# Side-chain changes in an antibody Fv against a barstar domain protein

The target is a barstar (barnase inhibitor) domain-containing protein from Actinomycetes.

Target sequence: MTQLEFWPDYGAGPLWTEDGKAADLAVLGLPDRLVERLAVWNGQYAEEKVPLPGSGDAEWLREGVALLRRTREALGSSFQIVVTEPWWDEDPI

Starting Fv, numbered sequentially along each chain: VH: QITLKESGPTLVKPTQTLTLTCTVSGFSVRHYGVNWIRQPPGKALEWLGVIFGRGQTNYNAAFMSRLTITKDNSKNQVVLTMNNMDPVDTATYYCAREVYLNSNIAILYWGQGTLVTVSS VL: DIQMTQSPSSLSASVGDRVTITCKASQDISSNLAWYQQKPGKAPKLLIYDASSRFTGVPDRFSGSGYGTDFTFTISSLQPEDIATYFCQQDYSDPWTFGQGTKLEIK

A model of the two together, with the target as the first chain:
Amino acid sequence: MTQLEFWPDYGAGPLWTEDGKAADLAVLGLPDRLVERLAVWNGQYAEEKVPLPGSGDAEWLREGVALLRRTREALGSSFQIVVTEPWWDEDPI
Amino acid sequence: QITLKESGPTLVKPTQTLTLTCTVSGFSVRHYGVNWIRQPPGKALEWLGVIFGRGQTNYNAAFMSRLTITKDNSKNQVVLTMNNMDPVDTATYYCAREVYLNSNIAILYWGQGTLVTVSS
Amino acid sequence: DIQMTQSPSSLSASVGDRVTITCKASQDISSNLAWYQQKPGKAPKLLIYDASSRFTGVPDRFSGSGYGTDFTFTISSLQPEDIATYFCQQDYSDPWTFGQGTKLEIK
């Protein structure tokens, strides 16, 4: 099982290998449609997007949660995606 | 408000090239992909292809030899070009955008569609 | 390509009836299936995504279920405004593929 971290950031991400390097989304075998959305979504990252402090950008945060879940589904049990920021593991209601 | 609208000729002769334009409002084609989907009269929808926000295109293999999707980011327009039209290509053509809902994709935004008839 | 086989192709029912439509995928697509309503001359309208989740504003009488290859769409109590063609779509992989549709009519 390969471990990845989900962490949006300037210039790279949102997936990272255990050694702290940005994962190559195309090499992971993700569908092109998902790779495209992850890249564009990550490119919209800015510090005010996350709820620290304040509420962040609700639409961007909701899309991030959806993208994380789709990525976990697409990679399956061969990968484990961990998060440090608590808002990425929120349950959809 | 998000809208997509197809425009172009409604009648094309066999062997001619079809060019359709999707004009988009309420989001930027720099940031979101636009899909082309067609529906022959009384038949199932067929996905033709997509142009992504960063410009990569993916085509349905059944059409890729005669299909080109391009865009103009400054005009917020996506263009479908399909060569060598045949009467079997008669269909209503839609442009559409998906969204991610929870963990899934859904095609939420559709243009009104334009019927293209291929006939001599 | 993933083939979606939908049945029945047409259906006639009375107001208040329970209506059931099925889709079968040619391979396991998990829950990556959506249901659409399409009225004549109009673009499709999303009803159900992720096999069973109702899109915002969709009435409770519409529901979906299934996982893997076999999926069911149900209208619990048919209303006159539900006259339309209904179809499924897999979003598991490109090319997206669609069921051929079920034309629903009121007796």

Every structure and every shift in binding described here is a computational prediction, unconfirmed by measurement.

## VL Asn32Leu

VL Asn32, in CDR-L1, hydrogen-bonds to target Glu73. With leucine there, predicted affinity stands far above that of the starting Fv, and this variant becomes the working design.

Leucine only grazes target Arg70 and Glu73, but CDR-H3 gains contacts: VH Asn102 hydrogen-bonds to target Arg69, VH Ser103 makes a backbone hydrogen bond to target Arg70, and VH Ile105 rests against target Arg33. The benefit may be indirect, with a nonpolar neighbor helping that loop settle.

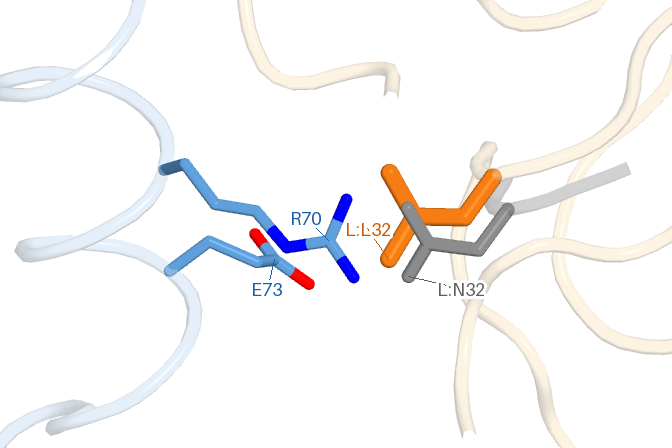
VL Asn32Leu, with the old side chain in gray, the new one in orange, and target Arg70 and Glu73 in blue. Throughout, dashed lines are the polar contacts of just the one model drawn; a bond that most other predictions lack is treated as absent in the text.

## VH Tyr100Arg

VH Tyr100, in CDR-H3, nestles among target Leu34, Arg37, Leu67 and Arg70. The arginine variant is predicted to bind far more loosely than the working design.

It cannot be placed reliably on the target. A positive charge between two target arginines is a plausible cause.

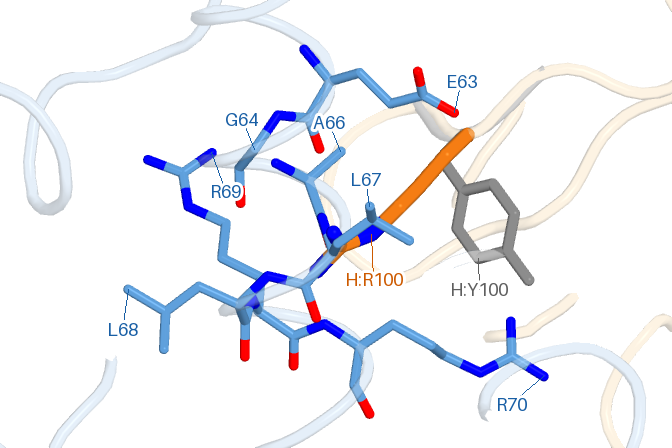
VH Tyr100Arg laid onto the earlier design's pose, near target Glu63, Leu67, Arg69 and Arg70.

## VH Tyr100Leu

Leucine replaces the same ring between the target's leucines and arginines. The change is computed to be unfavorable for binding.

Leucine touches target Ala66 and Leu67, giving up the ring's other partners. Despite new polar contacts elsewhere, VH His31 and Tyr32 lose their hold on target Arg37. Hydrophobic character alone seems insufficient without the ring's reach.

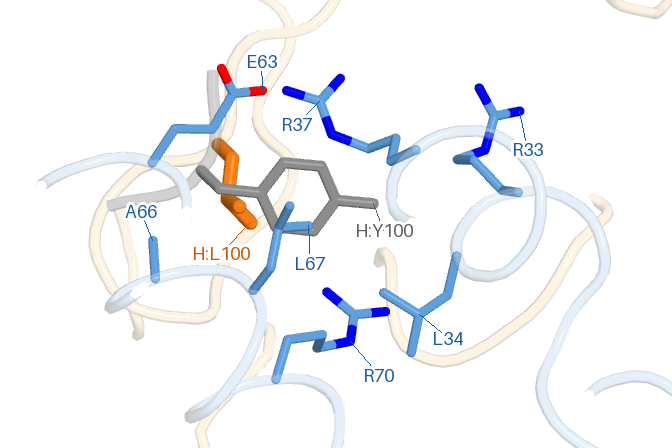
VH Tyr100Leu among target Leu34, Arg37, Ala66, Leu67 and Arg70.

## VH Arg54Met

VH Arg54, in CDR-H2, lies against target Glu36 and Val40, forming a salt bridge and a backbone hydrogen bond with the glutamate. The methionine variant's modelled grip is about as tight as before, and arginine stays.

Methionine preserves everything except the salt bridge, which suggests that this charge pair adds little.

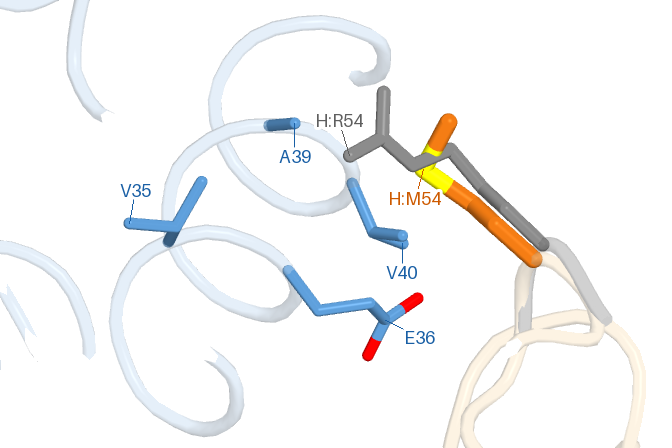
VH Arg54Met beside target Glu36, Ala39 and Val40.

## VH Gly53Asn

Next door, VH Gly53 makes a backbone hydrogen bond to target Glu36. Asparagine here is expected to give a much worse binder.

The added side chain reaches target Val40, but the backbone bonds from VH positions 53 and 54 to target Glu36 disappear, as does the bond from VH Asn58 to target Asp32. The loop probably needs glycine's small size or backbone freedom.

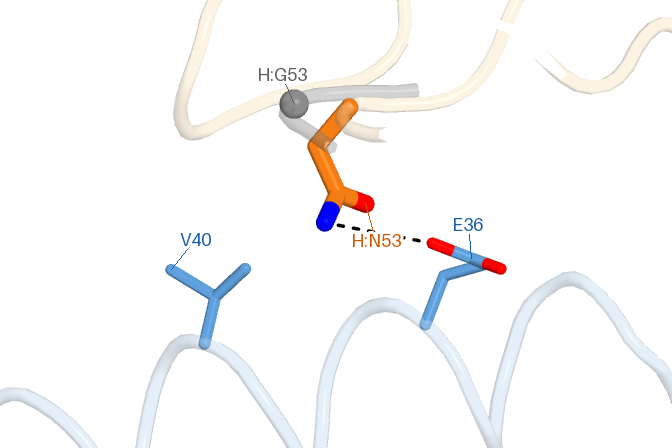
VH Gly53Asn beside target Glu36 and Val40.

## VH Ser103Trp

VH Ser103, in CDR-H3, touches target Arg69 and Arg70, with a backbone hydrogen bond to the latter. With tryptophan, predicted binding decreases.

Tryptophan keeps those contacts and adds target Glu73, but VH Tyr100 loses target Leu34, and VL Ser30 loses a hydrogen bond to target Glu73. Its bulk may cost the neighbors more than it gains locally.

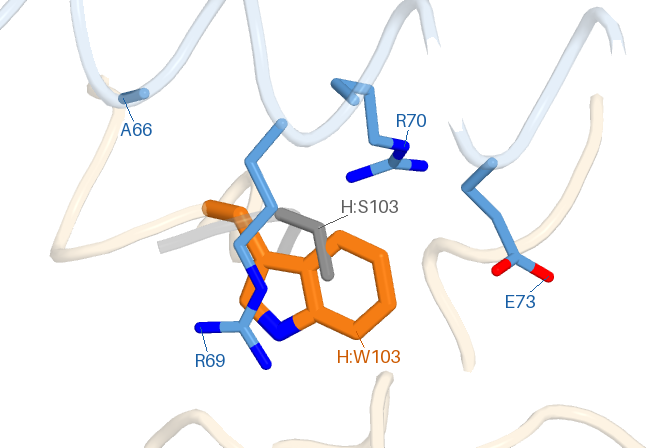
VH Ser103Trp with target Ala66, Arg69, Arg70 and Glu73.

## VH Tyr100Phe

This change removes the hydroxyl from the ring that meets target Leu34, Arg37, Leu67 and Arg70. Computed affinity stands roughly level with that of the working design, which keeps tyrosine.

Phenylalanine retains these partners and adds a backbone hydrogen bond to target Arg62. The ring, rather than the hydroxyl, appears to do the work.

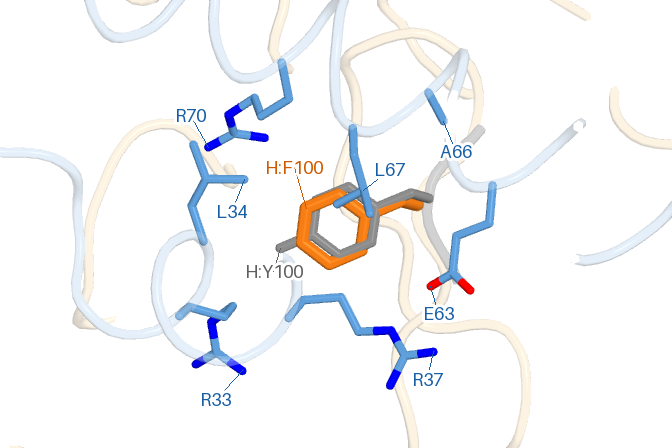
VH Tyr100Phe among target Leu34, Arg37, Leu67 and Arg70.

## VH Tyr32His

VH Tyr32, in CDR-H1, leans on target Arg37. The prediction flags the histidine variant as far looser than the working design.

No dependable bound structure emerges. Tyrosine's electron-rich ring generally suits an arginine, and the smaller, more polar imidazole may be a poor substitute.

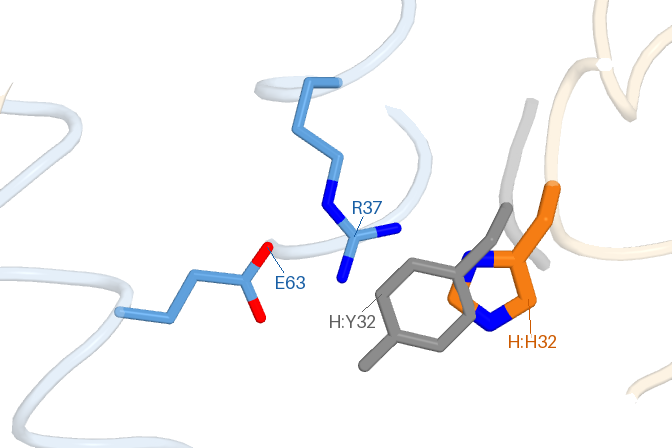
VH Tyr32His near target Arg37 and Glu63.

## VL Tyr92Phe

VL Tyr92, in CDR-L3, only brushes target Arg70. Phenylalanine is predicted to be about neutral for binding and is not carried forward.

Its contact is equally marginal, although VL Leu32 now rests on target Glu73. The hydroxyl seems to matter little at this peripheral position.

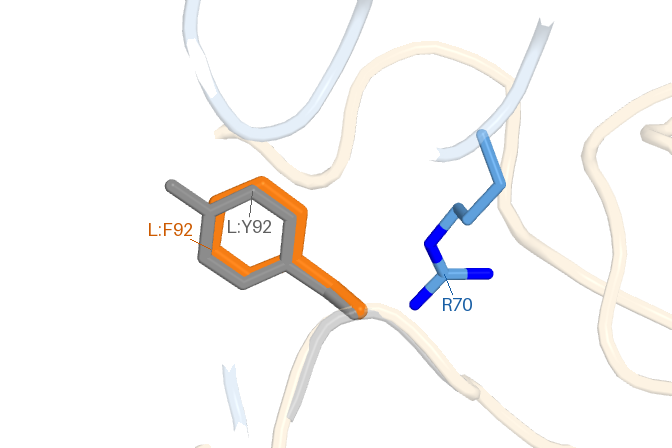
VL Tyr92Phe beside target Arg70.

## VH Tyr100Asn

A short polar amide replaces the ring lying against target Leu34, Arg37, Leu67 and Arg70. This variant's computed grip is much looser than before.

Its position on the target is too uncertain to assign contacts. Asparagine presumably lacks the nonpolar surface needed to cover this patch.

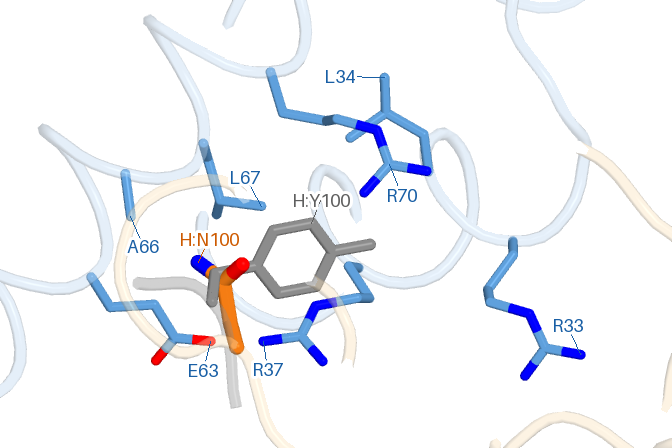
VH Tyr100Asn with target Leu34, Arg37, Leu67 and Arg70.

## VH His31Asp

VH His31, in CDR-H1, makes a backbone hydrogen bond to target Arg37. Aspartate is expected to give a better binder, and it joins VL Leu32 in the working design.

The backbone bond persists and VH Ile105 loses contact with target Arg33, so the contacts do not explain the gain. Longer-range attraction to this arginine-rich surface is one possibility.

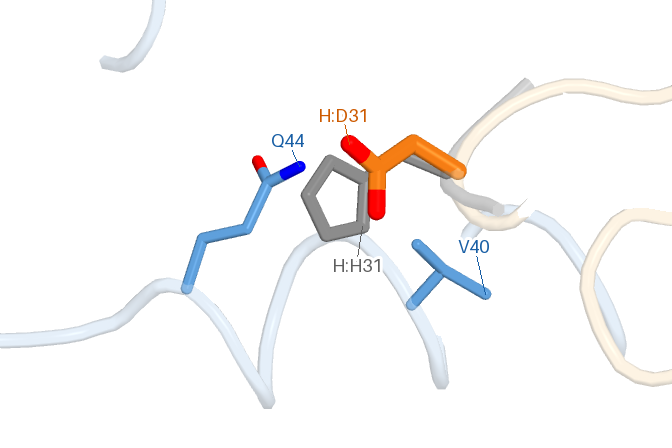
VH His31Asp near target Val40 and Gln44.

## VL Asp94Trp

VL Asp94, in CDR-L3, forms a salt bridge with target Arg33. With tryptophan, predicted binding drops steeply.

The modelled complex is unreliable. The change likely both removes a countercharge and crowds an arginine already surrounded by VH Asn35, VH Glu98 and VL Trp96.

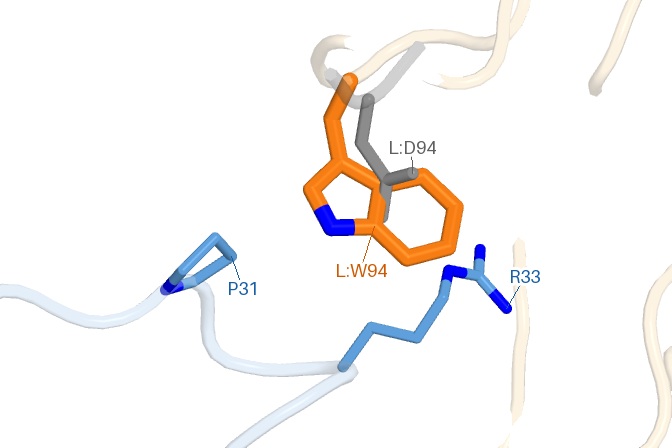
VL Asp94Trp laid onto the earlier design's pose, beside target Pro31 and Arg33.

## VH Gly53Asp

Aspartate replaces the glycine whose backbone bonds to target Glu36. Modelled affinity falls far below that of the working design.

The new side chain touches target Val40 and puts a negative charge close to target Glu36. As with asparagine, hydrogen bonds to target Glu36 and Asp32 are lost, suggesting that repulsion compounds a poor fit.

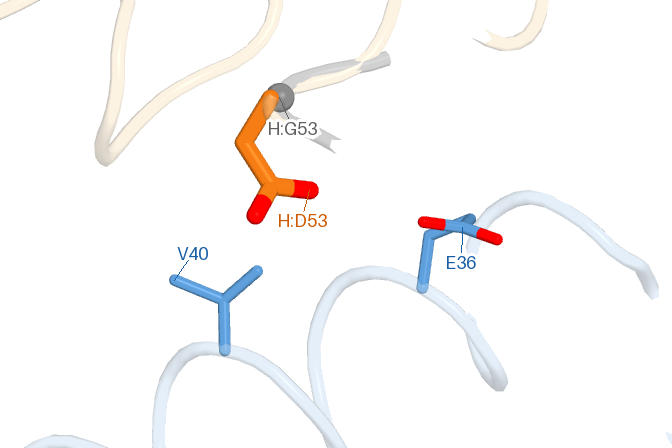
VH Gly53Asp beside target Glu36 and Val40.

## VH Gln56Lys

VH Gln56, in CDR-H2, hydrogen-bonds to target Asp32. The lysine variant is predicted to bind more tightly and becomes the working design.

Lysine lies along target Asp32 and Glu36 and forms a salt bridge with the former. VH Gly53 and Arg54 give up their backbone bonds to target Glu36, while VH Tyr32 gains a hydrogen bond to target Arg37 and VH Ile105 regains target Arg33. Matching this acidic patch with a positive charge probably outweighs the losses.

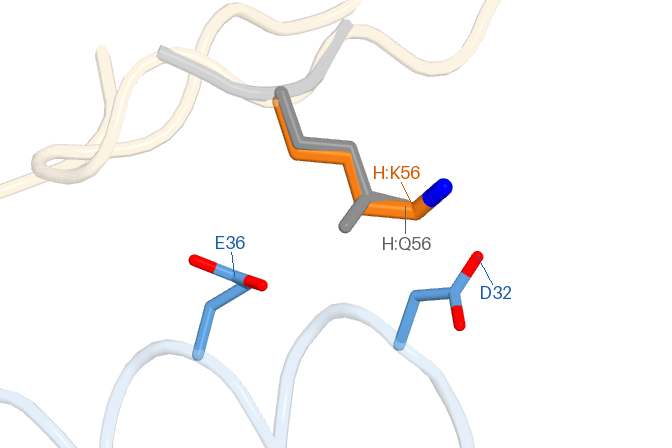
VH Gln56Lys with target Asp32 and Glu36.

## VL Asp94Glu

This change lengthens the acidic side chain paired with target Arg33. It is computed to be roughly neutral for binding, so aspartate stays.

Glutamate makes the same salt bridge. Charge appears to matter more here than exact length.

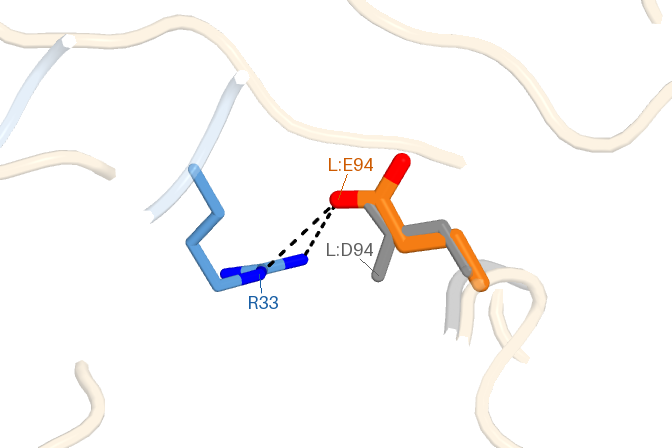
VL Asp94Glu beside target Arg33.

## VH Tyr100His

Histidine puts a different aromatic ring where tyrosine meets target Leu34, Arg37, Leu67 and Arg70. The variant's predicted grip is far looser than before.

Of those target residues, it keeps only Arg37 and Leu67. Imidazole is probably too small and polar to do what phenylalanine can.

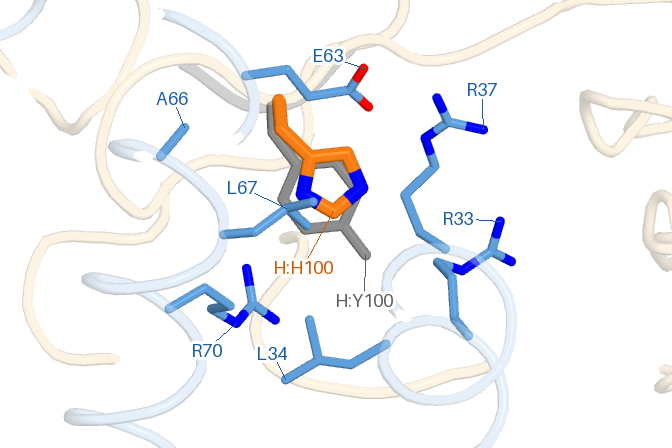
VH Tyr100His among target Leu34, Arg37, Leu67 and Arg70.

## VH Tyr100Ser

Serine offers a hydroxyl without the ring that spans the same target patch. It is expected to make a much worse binder.

Serine hydrogen-bonds to target Arg37 and Glu63, but the ring's packing is gone, and VH Asp31 and Tyr32 let go of target Arg37. New hydrogen bonds apparently cannot replace that broad contact.

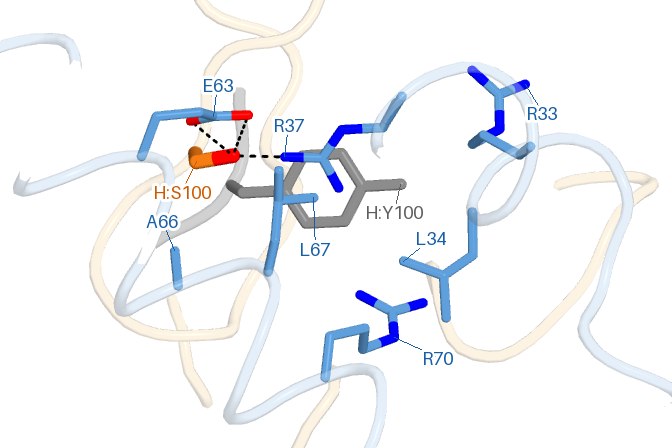
VH Tyr100Ser with target Leu34, Arg37, Glu63, Leu67 and Arg70.

## VL Leu32Glu

VL Leu32 sits in light contact with target Arg70 and Glu73. With glutamate, computed binding decreases sharply.

A salt bridge to target Arg70 forms, yet VH Arg54, Asn58 and Tyr100 lose contacts with target Val40, Asp32 and Leu34, respectively. The new charge may shift the whole Fv, consistent with this position preferring a nonpolar residue.

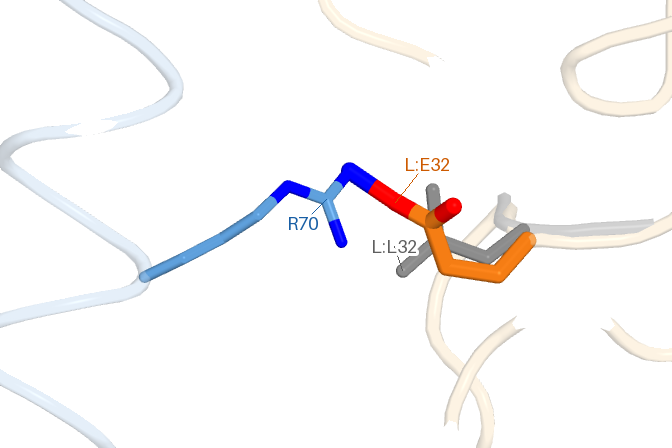
VL Leu32Glu beside target Arg70, with the old binder laid onto the new pose.

## The resulting design

The best design combines VL Asn32Leu with VH His31Asp/Gln56Lys. It is predicted to bind far better than the starting Fv, and its interface is modelled with confidence.

Final Fv: VH: QITLKESGPTLVKPTQTLTLTCTVSGFSVRDYGVNWIRQPPGKALEWLGVIFGRGKTNYNAAFMSRLTITKDNSKNQVVLTMNNMDPVDTATYYCAREVYLNSNIAILYWGQGTLVTVSS VL: DIQMTQSPSSLSASVGDRVTITCKASQDISSLLAWYQQKPGKAPKLLIYDASSRFTGVPDRFSGSGYGTDFTFTISSLQPEDIATYFCQQDYSDPWTFGQGTKLEIK

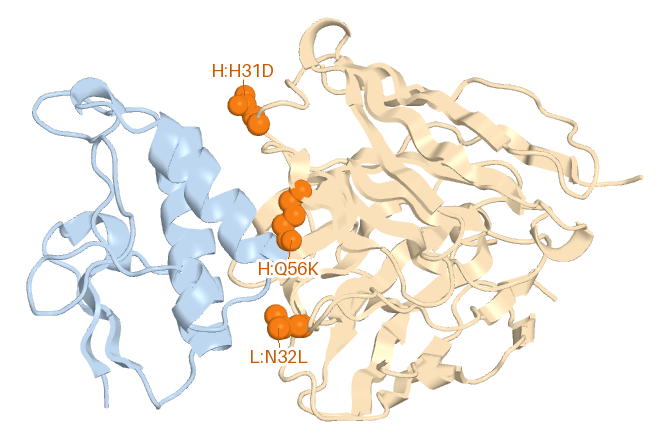
The final complex, with the target in pale blue, the Fv in pale orange and the changed side chains as orange spheres.

## What this target wants from a binder

The predictions favor aromatic packing and matched charges on this helical surface. VH position 100 needs tyrosine or phenylalanine to span target Leu34, Arg37, Leu67 and Arg70, while VH Tyr32 covers target Arg37. Target Arg33 pairs with VH Glu98 and either acidic residue at VL position 94, and target Arg70 pairs with VL Asp91.

Opposite target Asp32 and Glu36, the models favor lysine at VH position 56 and glycine at VH position 53, while VH position 54 accepts arginine or methionine. They also prefer leucine at VL position 32 and aspartate at VH position 31, apparently for indirect reasons.

The predictions argue against smaller or charged residues at VH position 100, histidine at VH position 32, added side chains at VH position 53, tryptophan at VH position 103 or VL position 94, and glutamate at VL position 32. Judge each new contact by what the rest of the modelled interface gives up to make it.